Side-chain replacements in a minibinder against a YhcH/YjgK/YiaL family protein

The target is a YhcH/YjgK/YiaL family protein from unclassified Bdellovibrionales.

Target sequence: MIYDLQKNWSVYFDSPLWKEIGRFVSSLSADVEEGEHEIGRSGVIGRVSSNQTRSRSGAKPEAHNQFIDIQIVLTGEEIILCQPREFCRTSDPYVSERDVEFFYPDAGIPGVELRLVPGAFAIFYPQDAHTPLLMPRNQAELVKKIVIKVPVGAAI

Starting binder sequence: SEQLEREREAVKRQLMEAYAEYVRLRRAGGGGDSAAAIKAIERRIVELKARARALGAFESDDDMFDYLQRVRRRAEERERRRQQQ

Predicted structure:
């Protein structure tokens, strides 16, 4: 798991693919249309959506096998919990068609709480169980975000 | 229950209609009037997504996103046909 400011992108990533993703991210407008966006000719997809933040109560952690998640807030803010996948107990077994496994929420599992704001980014690898879209201030608020899916094993 | 399934179907239909209107407004390109209408429809879509989530209308947020992507593609195809007439 990585959490940092977008201006520090090159600290982590030096390959042509990840540099292209960084350029795409730096060009995003808060007014970008909802939906899928292809990043260059790479086949990498960004998924833009707006949602209300939700209560932590009953929110299930998720993890992926085929893709790395890059999560970026364009407007608003959200909390994402991140816990070691290995410690989580599966509630919904992995489904390859959706590239997702769900887990029971458990505050007793050690982890980190990430506050996503415009200008920050987070990276979730397959070993990172993450619970997105949580309320920062105990109230449902609007957040607009992009989730970029990068194939596992792509050069850094 | 039958009532829960009816509510799930209703929220999906409302999402489809709202998202199709969102696509239409974005494609119209109409300046200031469209900007206010776009923001209004965006807020309605977010409310419907939250209701769909509360009802368990989709298996995941990714499934809901994929549903709305299909709505987007159909709405874009309709707009192309109108321009060709």
């Amino acid at each position: 798991m990585i959490y940092d400011l977008q201006k520090n992108w090159s600290v982590y990533f030096d390959s042509p693919l990840w540099k292209e993703i960084g350029r795409f991210v730096s060009s995003l407008s808060a007014d970008v249309e909802e939906g899928e966006h292809e990043i260059g000719r790479s086949g990498v997809i960004g998924r833009v959506s707006s949602n209300q933040t939700r209560s932590r109560s009953g929110a299930k952690p998720e993890a992926h096998n085929q893709f790395i998640d890059i999560q970026i807030v364009l407007t608003g803010e959200e909390i994402i919990l991140c816990q070691p996948r290995e410690f989580c107990r599966t509630s919904d077994p992995y489904v390859s068609e959706r590239d997702v496994e769900f887990f029971y929420p458990d505050a007793g599992i050690p982890g980190v709480e990430l506050r996503l704001v415009p200008g920050a980014f987070a990276i979730f690898y397959p070993q990172d169980a993450h619970t997105p879209l949580l309320m920062p201030r105990n109230q449902a608020e609007l957040v607009k975000k992009i989730v970029i899916k990068v194939p596992v094993g792509a050069a850094i | 229950s039958e009532q829960l399934e009816r509510e799930r179907e209703a929220v999906k239909r409302q999402l489809m209609e709202a998202y199709a209107e969102y696509v239409r407004l974005r494609r119209a390109g109409g300046g200031g009037d469209s900007a206010a209408a776009i923001k209004a429809i965006e807020r309605r879509i977010v409310e419907l997504k939250a209701r769909a989530r509360a009802l368990g209308a989709f298996e995941s947020d990714d499934d809901m996103f994929d549903y709305l992507q299909r709505v987007r593609r159909r709405a874009e195809e309709r707009e192309r046909r109108r321009q060709q007439q």

All structures and binding effects described here are computed rather than measured, and they may be mistaken.

The first trial makes D66T and Q69K in the binder's third helix. D66 forms a salt bridge with target R47 near the like-charged target E36, while Q69 lies against target G35 and E36 and hydrogen-bonds to the E36 backbone. The pair is predicted to impair binding severely relative to the parent, the best design so far, which here is the starting binder. No reliable pose emerges. Losing the bridge may be responsible, but the two effects cannot be separated.

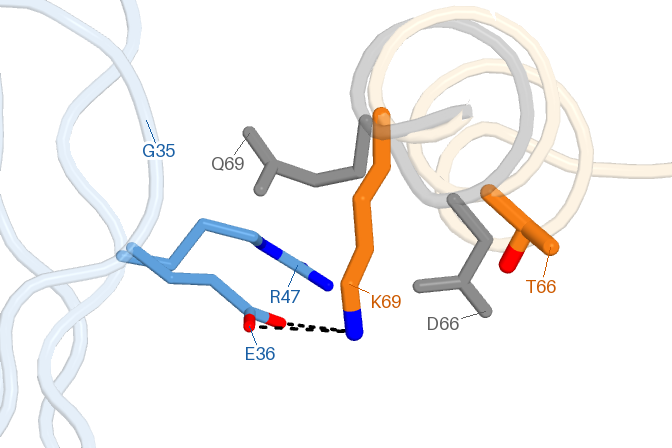
D66T and Q69K near target G35, E36 and R47, with old side chains gray, new ones orange and target residues blue. Dashes in these pictures mark polar contacts in a single prediction; some don't hold up in repeat predictions, and the text doesn't count them.

E59G and S60H alter the loop before that helix, where E59 pairs with target R98 and S60 rests on target F102. Predicted affinity goes down. Histidine still meets F102, but glycine makes no lasting contact. Although binder D62 and D66 now reach R98, they may not compensate for the lost glutamate or a more flexible loop.

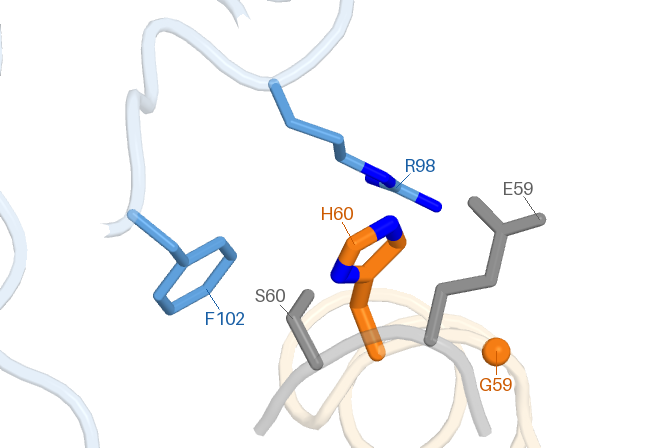
E59G and S60H with target R98 and F102.

R72Q replaces a third-helix arginine that bridges to target E33 and hydrogen-bonds to the backbone of target E34. The variant is expected to bind much more loosely, and its placement is uncertain. Glutamine is shorter and neutral, which suggests that this acidic target loop needs a long, positively charged partner.

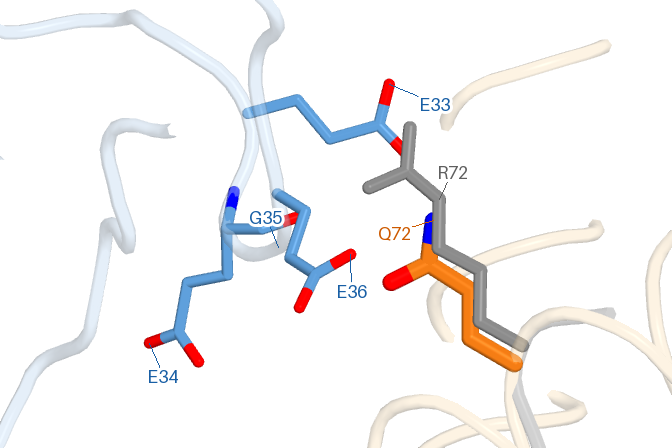
R72Q overlaid on the parent's pose, with target E33 to E36.

The next trial combines Y19R in the first helix with K49S in the second. Y19 only grazes target E34 and G35, whereas K49 bridges to E34 and hydrogen-bonds to the backbone of target S50. The variant is dropped, as its computed binding is far worse. It has no dependable pose. Serine cannot reproduce the charge or reach of lysine, a plausible cause, though Y19R may contribute.

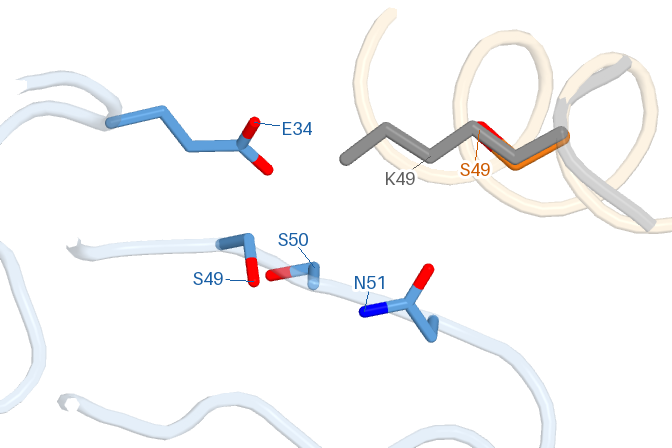
K49S overlaid on the parent's pose, with target E34, S49, S50 and N51.

D62Q acts early in the third helix, where the aspartate makes a backbone hydrogen bond with target R47 and sits close to target E62. This replacement is predicted to impair binding greatly, leaving the pose unresolved. Any relief of repulsion from E62 is apparently outweighed by the value of a short acidic side chain near R47.

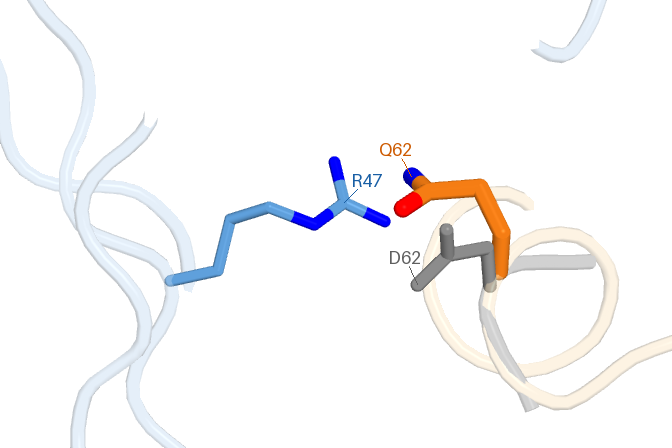
D62Q overlaid on the parent's pose, with target R47.

E47M and D61N replace two peripheral binder acids, which brush target Q52 and L133, respectively. Under these replacements, modelled affinity falls. Both new residues make the same faint contacts, so the contacts do not explain the loss.

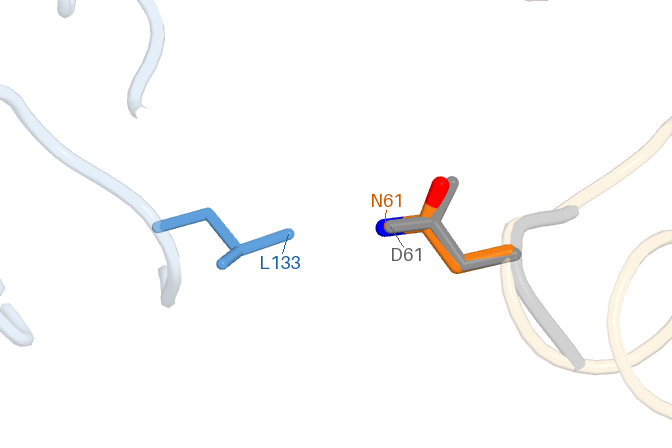
D61N with target L133.

K49N and Q69A remove the lysine that engages target E34 and S50 and the glutamine that lies on target G35 and E36. Binding is predicted to be much looser, with no trustworthy pose. Both trials that replace K49 thus fare badly, consistent with a need for its charge, although neither changes it alone.

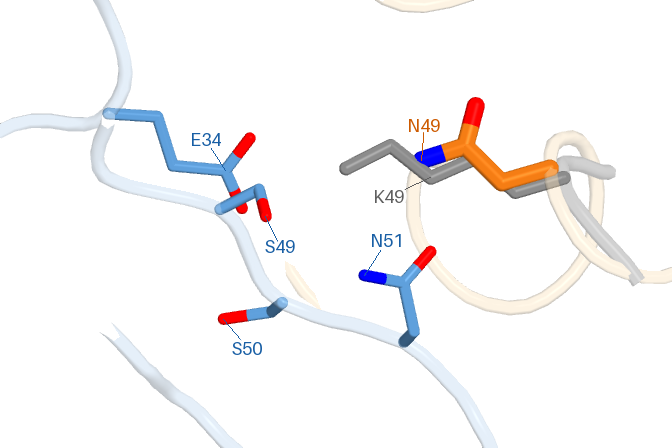
K49N overlaid on the parent's pose, with target E34, S49, S50 and N51.

R26K is next paired with Q69E. R26, in the first helix, touches target E33 and holds target D31 by a salt bridge and a backbone hydrogen bond, while Q69 contacts target G35 and E36. The variant is computed to bind better and becomes the parent. K26 scarcely reaches E33, and binder Y22 loses its contacts with E33 and E34. E69 keeps the glutamine's contacts despite sharing the charge of E36. Elsewhere, binder E59 settles against target R98 and binder D62 gains a bridge to target K149. A small shift toward these basic residues may explain the gain, which cannot be assigned to either replacement.

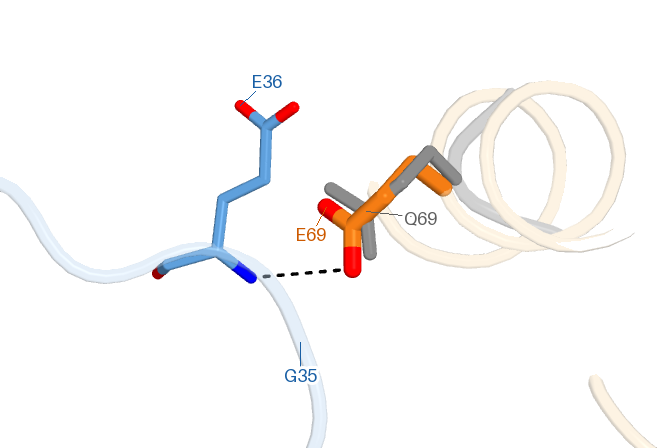
Q69E with target G35 and E36.

D63M and F65Q both fall in the third helix. D63 lies against target R98 and forms a salt bridge with it, and F65 covers target G35, E36, R47 and S49. Together the replacements are predicted to weaken binding sharply. Methionine still touches R98 but cannot pair with its charge, and glutamine only skims R47 and S49. Binder D62 also loses a bridge to R47, and binder E69 leaves G35. The broad aromatic ring probably helps seat this helix, though the lost charge may matter too.

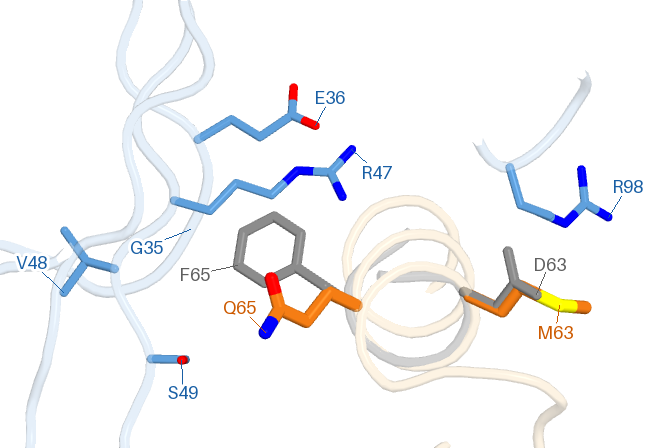
D63M and F65Q with target G35, E36, R47, V48, S49 and R98.

E59D shortens the loop residue resting on target R98, and E69Q restores glutamine where glutamate contacts target G35 and E36. Predicted affinity holds about steady, and the parent is retained. D59 adds a salt bridge to R98 and binder K49 gains a hydrogen bond to target N51, but Q69 makes only slight contact. The gains and losses may cancel.

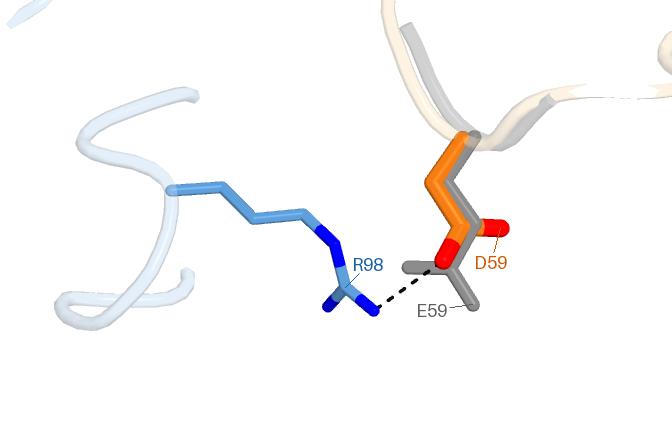
E59D with target R98.

D62Q is then tried with E69N. In this parent, D62 bridges to both target R47 and K149, and E69 lies on target G35 and E36. The variant is expected to bind far more loosely and cannot be placed with confidence. Since D62Q alone was very damaging in the earlier parent, it could account for this result, which says little about asparagine at position 69.

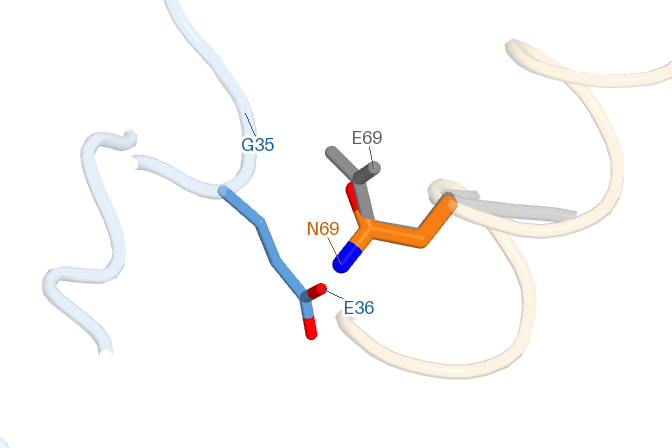
E69N overlaid on the parent's pose, with target G35 and E36.

D62N and F65M change the same doubly bridged aspartate and the ring lying across target G35, E36, R47 and S49. This variant is discarded, with much poorer computed binding and an uncertain pose. Asparagine keeps the size of aspartate without its charge, and methionine is hydrophobic but lacks a flat face. Either difference could be responsible.

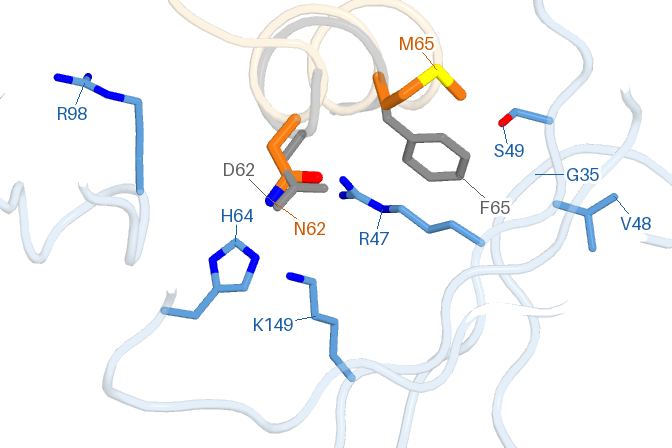
D62N and F65M with target G35, R47, V48, S49, H64, R98 and K149.

R53K replaces a second-helix arginine that hydrogen-bonds to target N51 and lies against target R54 despite their like charges. The replacement is predicted to impair binding. Lysine remains near the charge of R54 but loses both the hydrogen bond and the packing, suggesting that the flat guanidinium group is what makes arginine useful here.

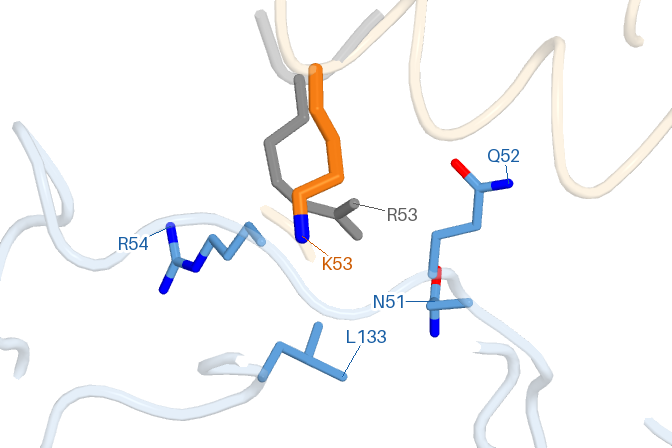
R53K with target N51, Q52, R54 and L133.

R73K makes the same exchange in the third helix, where the arginine forms a salt bridge with target E36. Modelled affinity stays about level, and the parent stands. Lysine has no persistent target contact, so this bridge seems to contribute little.

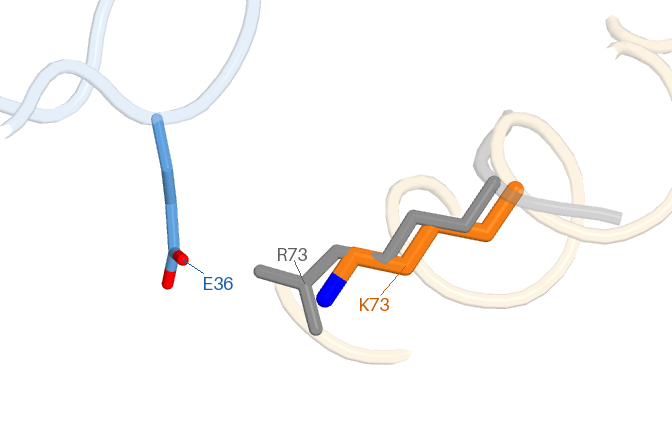
R73K with target E36.

V46Q and D63E follow. V46, in the second helix, nestles against target S50, N51, Q52 and L142, while D63 pairs with target R98. Predicted binding is much looser, and no credible pose results. Because glutamate preserves the charge, the larger, polar replacement for valine is the likelier cause, though the trial does not isolate it.

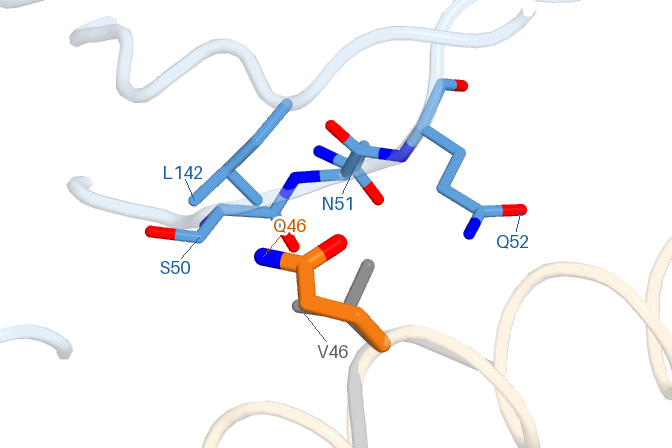
V46Q overlaid on the parent's pose, with target S50, N51, Q52 and L142.

E69L replaces the glutamate that lies on target G35 and E36 and hydrogen-bonds to the E36 backbone, close to that residue's negative charge. The variant is kept, as it is computed to bind better. Leucine still rests on E36, and binder K49 gains a hydrogen bond to target N51. Nonpolar packing without charge repulsion seems to be worth more than the lost backbone bond.

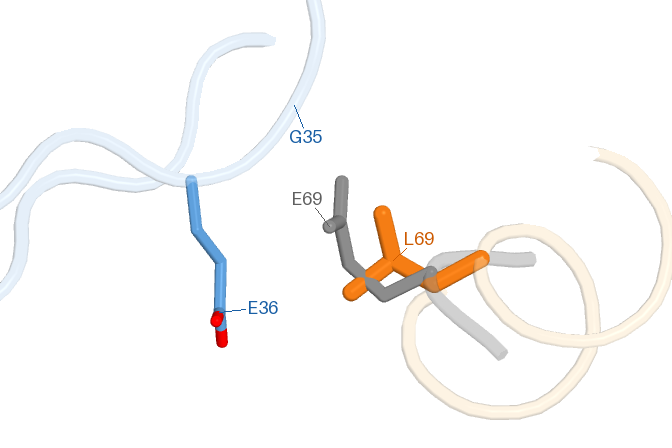
E69L with target G35 and E36.

This last variant is the best design overall. It carries R26K and Q69L relative to the start, and is predicted to bind more tightly, with a confidently modelled interface.

Final binder sequence: SEQLEREREAVKRQLMEAYAEYVRLKRAGGGGDSAAAIKAIERRIVELKARARALGAFESDDDMFDYLLRVRRRAEERERRRQQQ

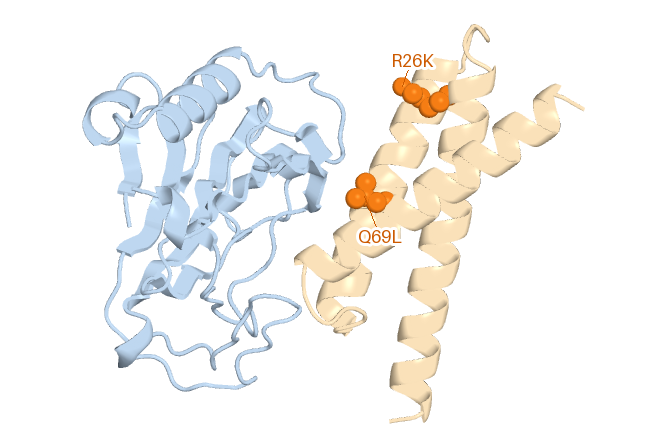
The final complex, with the target pale blue, the binder pale orange and side chains that differ from the start as orange spheres.

The predictions favor a binder that meets the target's charged patches with opposite charges and packs nonpolar side chains between them. Single replacements give the clearest support for aspartate at binder position 62 facing target R47 and K149, arginine at 72 facing target E33, arginine at 53 by target N51 and R54, and leucine over glutamate at 69 against target E36. Paired replacements suggest, less firmly, keeping the binder's compact V46 by target L142, K49 by target S50 and N51, aromatic F65 over target G35, E36, R47 and S49, and acids at 59, 63 and 66 toward target R98 and R47. Lysine is tolerated at binder positions 26 and 73. The predictions argue against neutralizing binder D62 or R72, substituting lysine for R53, or putting polar side chains in place of V46 and F65.